Biochemist: The target is a CoA-binding protein from the Terrabacteria group, possibly a single domain of it: MLITQNDTALRNLLTSAHVIAVVGHSDRPYRTSYQIAAYLRRVGYKVYPVNPEISSVDGEICYPSLADVPEPIDIVNVFRRSEFLADVVEQAAKVKAKAVWAQLGVESKAAVTAAEVAHLPLIMDACIKVVHRNLIG

The starting minibinder is: MKIIEFTVNRNGNEYRIKAEFYDNGRLIIYAYEGDISVTLDFEPGSTFPENGDEPLFFDPEDASKEILFEIVDEIFDEIIERLKELQ

Structural biologist: Every structure and effect on binding here comes from a prediction model, not from measurement.

Biochemist: The first trial puts tyrosine in place of the binder's Phe57, a loop residue that packs against the target's Leu104, Cys127 and Val130 and makes a backbone hydrogen bond to Thr32. What happens?

Structural biologist: Predicted binding is essentially unchanged. Tyrosine keeps those contacts, so the patch seems to tolerate a hydroxyl on the ring. The starting design remains the reference.

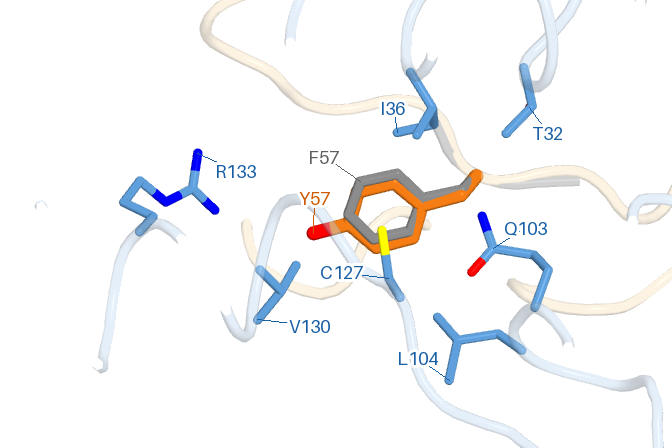
Tyrosine in place of Phe57 near the target's Leu104, Cys127 and Val130, with the old side chain gray, the new one orange and target residues blue. Here and below, any dashes link polar atoms that lie close in one sampled model; only those that persist from model to model count as bonds in the text.

Biochemist: What about glutamate in place of loop residue Asp59, which forms salt bridges with the target's Lys129 and Arg133?

Structural biologist: That variant is predicted to bind much more weakly, and cannot be placed with confidence. The charge is the same, so the extra length may be at fault.

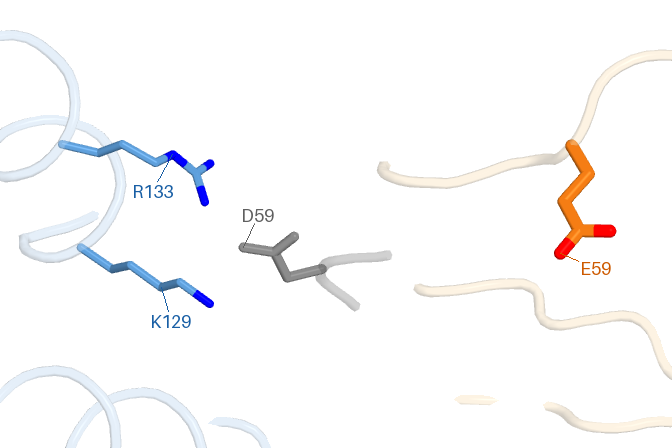
Glutamate in place of Asp59, overlaid on the earlier pose beside the target's Lys129 and Arg133.

Biochemist: Next come valine in place of Phe58, which grazes the target's Tyr30, and glutamine in place of Glu74. From the first helix, that glutamate packs against and hydrogen-bonds to Tyr30 and pairs with the target's Arg31.

Structural biologist: Predicted binding is sharply reduced. Val58 has no consistent contact, Gln74 only brushes Arg31, and the binder shifts, losing other salt bridges. Removing the charge may matter, but either change could be responsible.

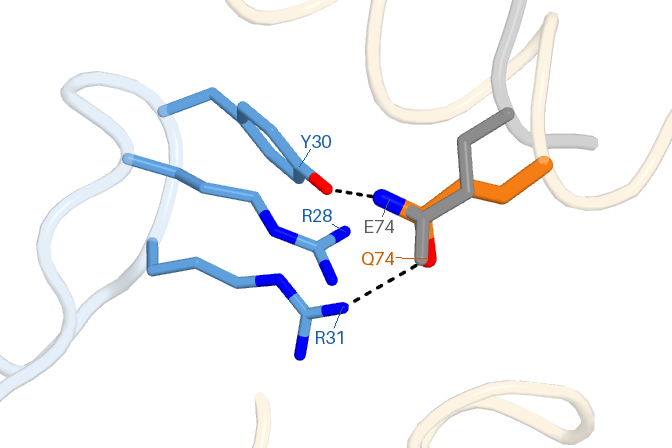
Glutamine in place of Glu74, with the target's Arg28, Tyr30 and Arg31.

Biochemist: Glu70, in the same helix, also rests against the target's Tyr30. How does phenylalanine fare there?

Structural biologist: It is inferior by the score. The ring still meets Tyr30, but the binder's Ile67 leaves the target's Pro29, and Glu54 loses its salt bridge to Arg31. The bulk may disturb neighboring contacts.

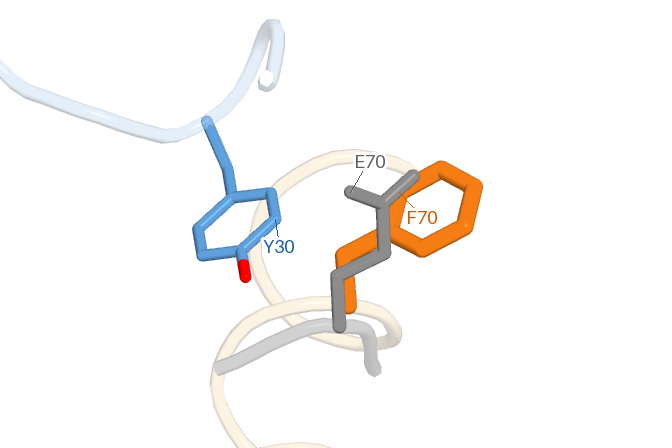
Phenylalanine in place of Glu70, beside the target's Tyr30.

Biochemist: And leucine in place of Asn51, a loop residue just within reach of the target's Arg81?

Structural biologist: This design is predicted to bind more tightly and becomes the reference. Leu51 packs against the target's Tyr30 and makes a backbone hydrogen bond to Arg31. The binder's Glu74 gains a salt bridge to Arg28, though its hydrogen bond to Tyr30 and Glu54's bridge to Arg31 are lost. Nonpolar contact with the tyrosine ring plausibly helps.

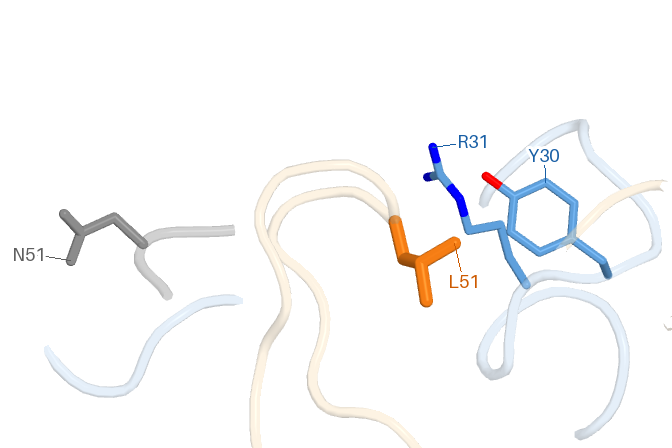
Leucine in place of Asn51 near the target's Tyr30 and Arg31, with the old binder overlaid on the new pose.

Biochemist: Back at Asp59, partner of the target's Lys129 and Arg133, what does tyrosine do?

Structural biologist: It is predicted to diminish binding greatly, again leaving no reliable pose. Since glutamate also fares badly, I infer that this spot needs a short acid.

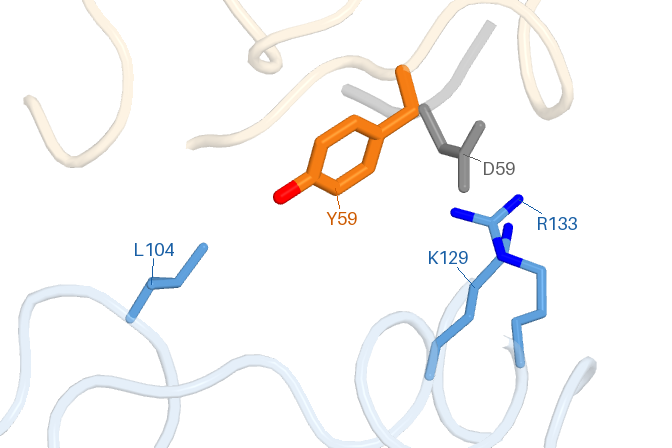
Tyrosine in place of Asp59, with the target's Leu104, Lys129 and Arg133.

Biochemist: Now alanine in place of Leu51, which lies against the target's Tyr30, together with leucine in place of Phe57, on the target's Leu104 patch.

Structural biologist: The result is expected to be a far weaker binder, with no trustworthy placement. Both changes shrink nonpolar side chains and may cost packing, but their effects cannot be separated.

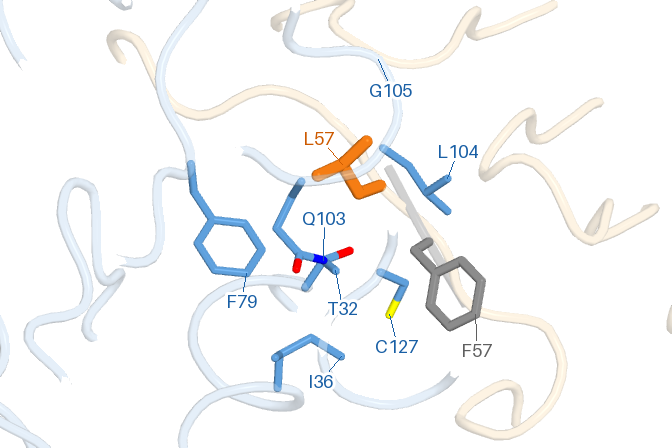
Leucine in place of Phe57, with target residues including Thr32, Leu104 and Cys127.

Biochemist: What about tyrosine in place of Phe58, the loop residue that skims the target's Tyr30?

Structural biologist: Predicted binding stays level. Tyr58 only brushes the target's Tyr30 and Thr32, so the hydroxyl apparently adds little.

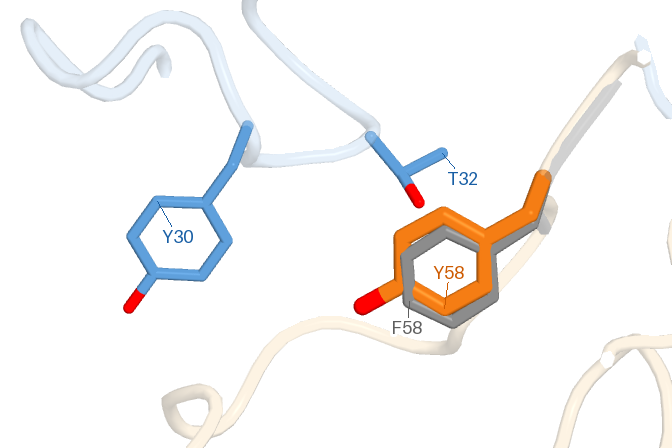
Tyrosine in place of Phe58, near the target's Tyr30 and Thr32.

Biochemist: Loop residue Glu61 pairs with the target's Lys129 and Arg133. What if lysine takes its place?

Structural biologist: That is far inferior by the score. Lys61 puts a positive charge near Arg133, probably turning attraction into repulsion.

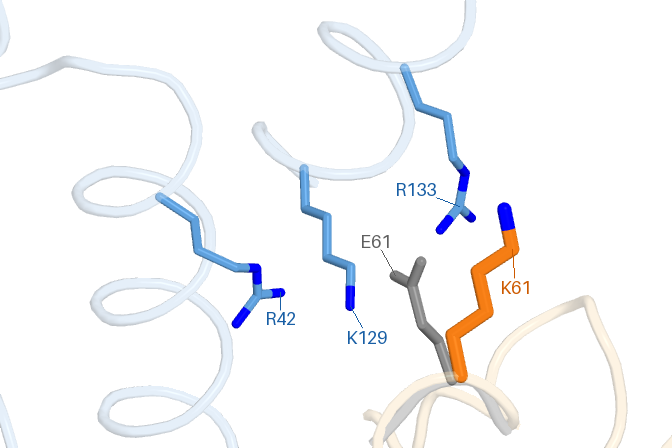
Lysine in place of Glu61, with the target's Arg42, Lys129 and Arg133.

Biochemist: Another trial combines glutamate in place of Pro49, a loop residue with no lasting target contact, and glycine in place of Glu70, which leans on the target's Tyr30.

Structural biologist: Predicted binding is improved, and both changes enter the reference. Glu49 makes no lasting contact either, and Gly70 hardly reaches Tyr30. The binder's Glu74 gains a hydrogen bond to Tyr30 and a salt bridge to Arg31, while Leu51 slips off Tyr30. Less bulk at position 70 may let the helix settle, consistent with the phenylalanine result, but neither change can be credited alone.

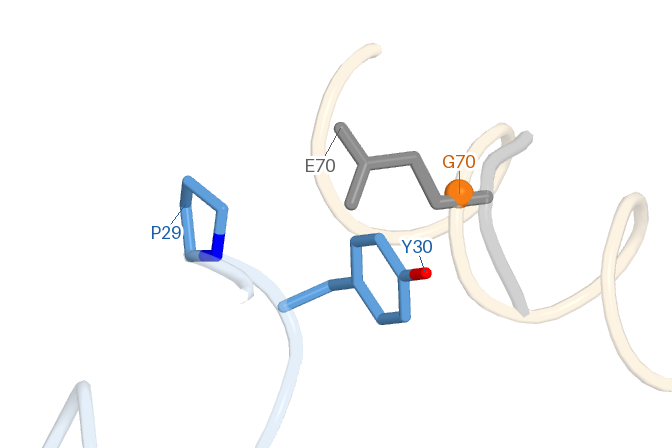
Glycine in place of Glu70, near the target's Pro29 and Tyr30.

Biochemist: And alanine in place of Glu50, a loop residue in glancing contact with the target's Arg31?

Structural biologist: Predicted binding is about the same. Alanine grazes Arg31 too, suggesting this charge contributes little. The reference keeps Glu50.

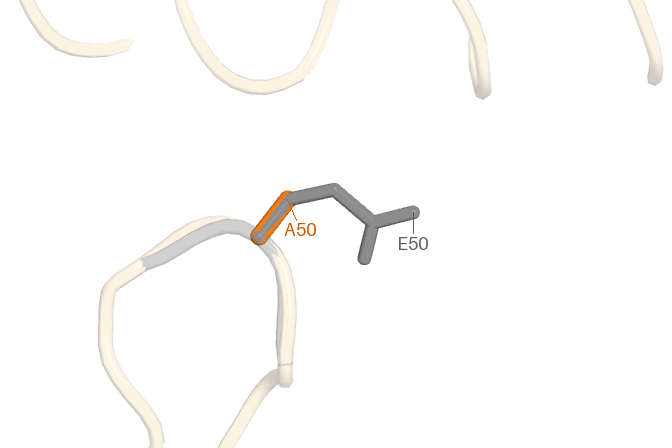
Alanine in place of Glu50, with no target residue close enough to draw.

Biochemist: What of glutamate in place of Asn9, on the first strand, with no regular target contact?

Structural biologist: It is comparable by the score. Glu9 finds no partner on the target either.

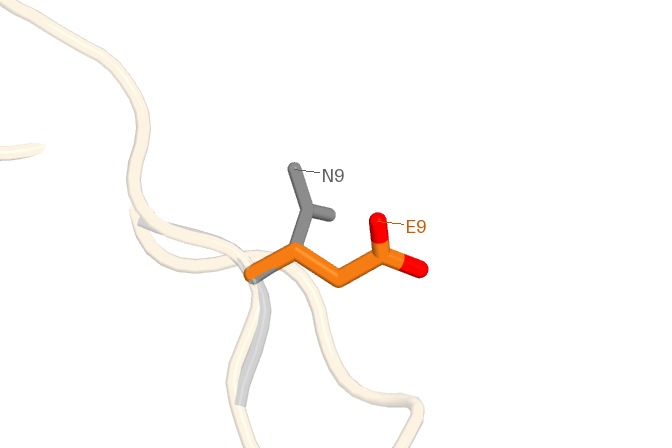
Glutamate in place of Asn9, with no target residue in drawing range.

Biochemist: The binder's Ile36, on the fourth strand, also lacks a steady target contact. How does glutamate do there?

Structural biologist: Predicted binding holds steady. Glu36 stays clear of the target, though the binder's Pro55 loses its packing against Gln103.

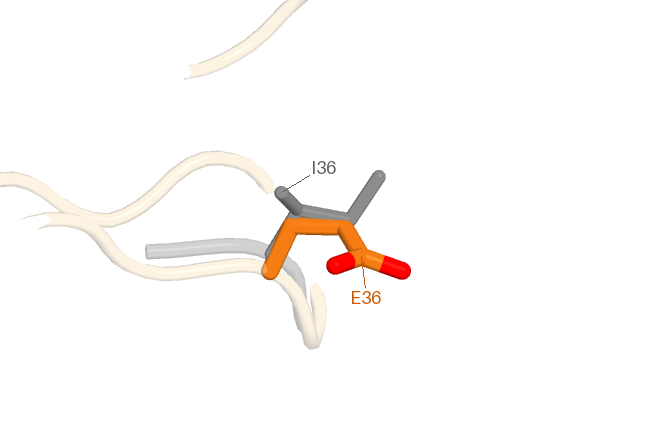
Glutamate in place of Ile36, with no target residue near enough to show.

Biochemist: And proline in place of its neighbor Ser37, likewise off the interface?

Structural biologist: Predicted binding is again unchanged. Pro37 makes no steady contact, and Pro55 again leaves the target's Gln103. Proline can disrupt a strand, so this is no assurance about folding.

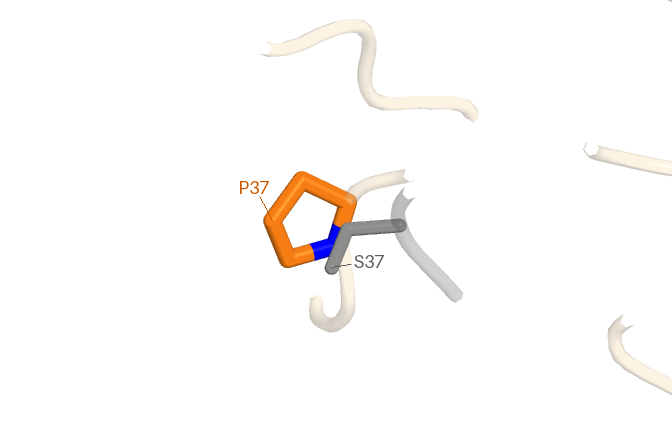
Proline in place of Ser37, with no target residue drawn.

Biochemist: Suppose alanine in place of Glu50 comes with asparagine in place of Leu56. These loop residues only graze the target's Arg31 and Thr32, respectively.

Structural biologist: The pair is expected to bind about as well as the reference. Both contacts remain faint, so these positions look peripheral.

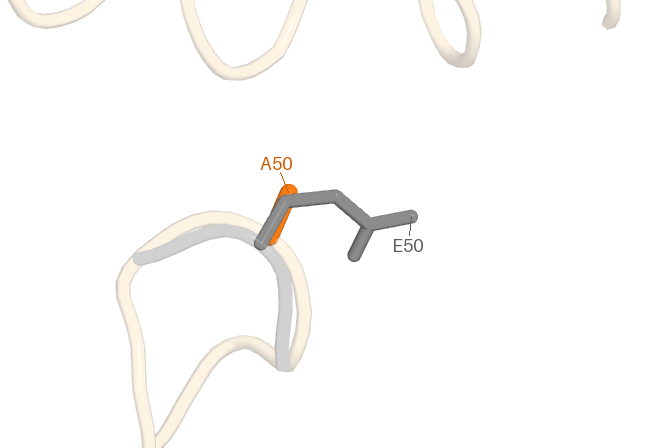
Alanine in place of Glu50, without any target residue close enough to draw.

Biochemist: Next are lysine in place of Leu51, which now just brushes the target's Arg31, and asparagine in place of Glu74, which bridges to Arg28 and Arg31 and holds Tyr30.

Structural biologist: This variant is predicted to bind far more weakly. Lys51 makes a backbone hydrogen bond to the target's Arg81, and Asn74 keeps Tyr30 but loses the salt bridges. Removing an acid and adding a base probably suits this arginine-rich surface poorly, though the blame cannot be divided.

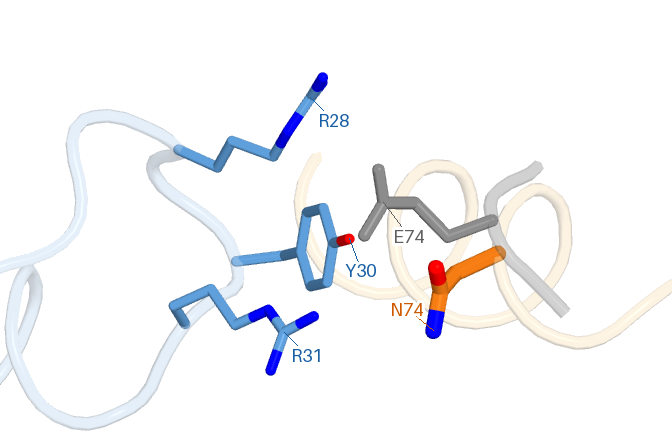
Asparagine in place of Glu74, with the target's Arg28, Tyr30 and Arg31.

Biochemist: What about serine in place of Glu50, at the fringe of the target's Arg31, plus leucine in place of Glu54? That loop residue hydrogen-bonds to the backbone of the target's Thr32 and Ser33, and to the serine side chain.

Structural biologist: Predicted binding is greatly reduced. Ser50 still grazes Arg31, Leu54 packs against the target's Arg80 instead, and the binder's Pro55 comes away from Phe79 and Gln103. Since position 50 tolerates alanine, the likelier cause is leucine, whose side chain cannot hydrogen-bond.

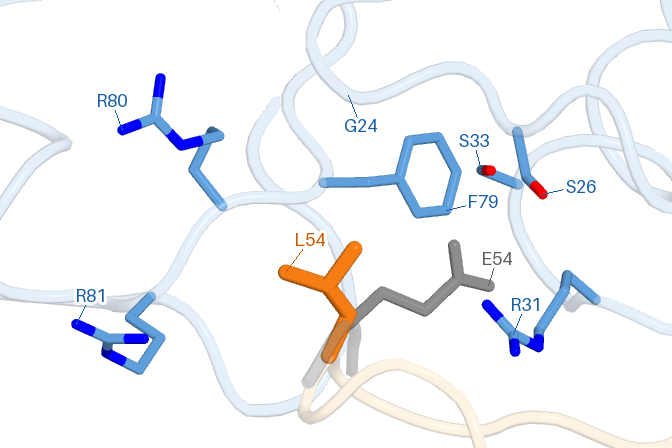
Leucine in place of Glu54, with target residues including Ser33, Phe79 and Arg80.

Biochemist: And arginine in place of Glu33, on the third strand, with no consistent target contact?

Structural biologist: It is on a par with the reference by the score. The binder's Arg33 stays off the target, which probably makes the charge reversal tolerable.

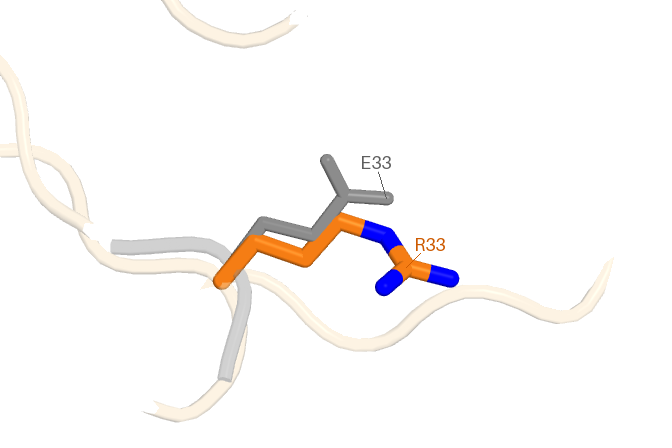
Arginine in place of Glu33, with no target residue near enough to draw.

Biochemist: Then asparagine in place of loop residue Asp53, which pairs with the target's Arg81, and leucine in place of helix residue Ile71, which packs against Tyr30?

Structural biologist: Predicted binding is effectively unchanged, so neither is kept. Leu71 still packs against Tyr30, while Asn53 scarcely reaches Arg81. That salt bridge seems dispensable, at least in this combination.

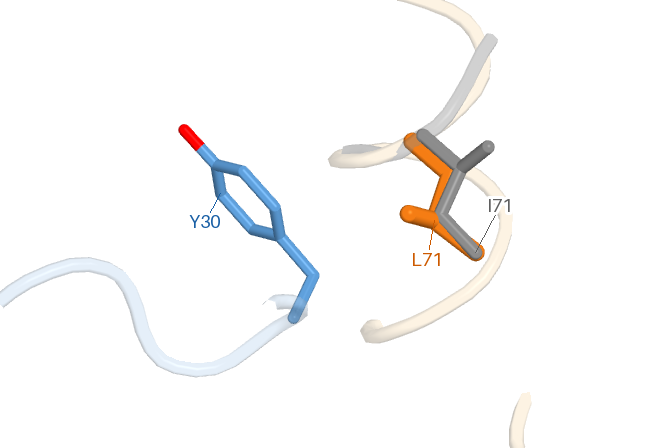
Leucine in place of Ile71, beside the target's Tyr30.

Biochemist: Which design is best overall?

Structural biologist: The one with glutamate in place of Pro49, leucine in place of Asn51 and glycine in place of Glu70. It is predicted to bind much more tightly than the start, with a confidently modelled interface: MKIIEFTVNRNGNEYRIKAEFYDNGRLIIYAYEGDISVTLDFEPGSTFEELGDEPLFFDPEDASKEILFGIVDEIFDEIIERLKELQ

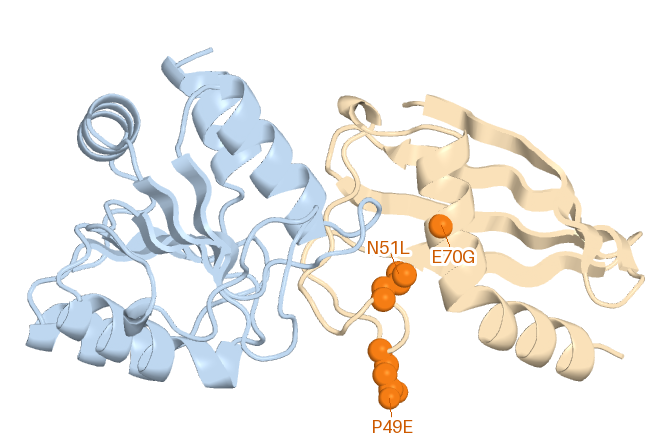
The final complex, with the target pale blue, the binder pale orange and side chains that differ from the start as orange spheres.

Biochemist: So what does this target want from a binder?

Structural biologist: The predictions favor acids facing its basic residues: aspartate specifically at binder position 59 for Lys129 and Arg133, Glu61 and Asp62 alongside, and Glu74 for Arg28 and Arg31. They favor Glu54 hydrogen-bonding to the target's Thr32 and Ser33, though the evidence at 54 and 74 comes from paired changes.

For packing, they favor phenylalanine or tyrosine at 57 against the target's Leu104, Cys127 and Val130, and leucine over asparagine at 51. The binder's Pro55 rests on Phe79 and Val106, and aliphatic side chains at 67 and 71 rest on Tyr30. They argue against anything longer at 59, a positive charge at 61, a bulky ring at 70, and giving up the acids at 54 and 74.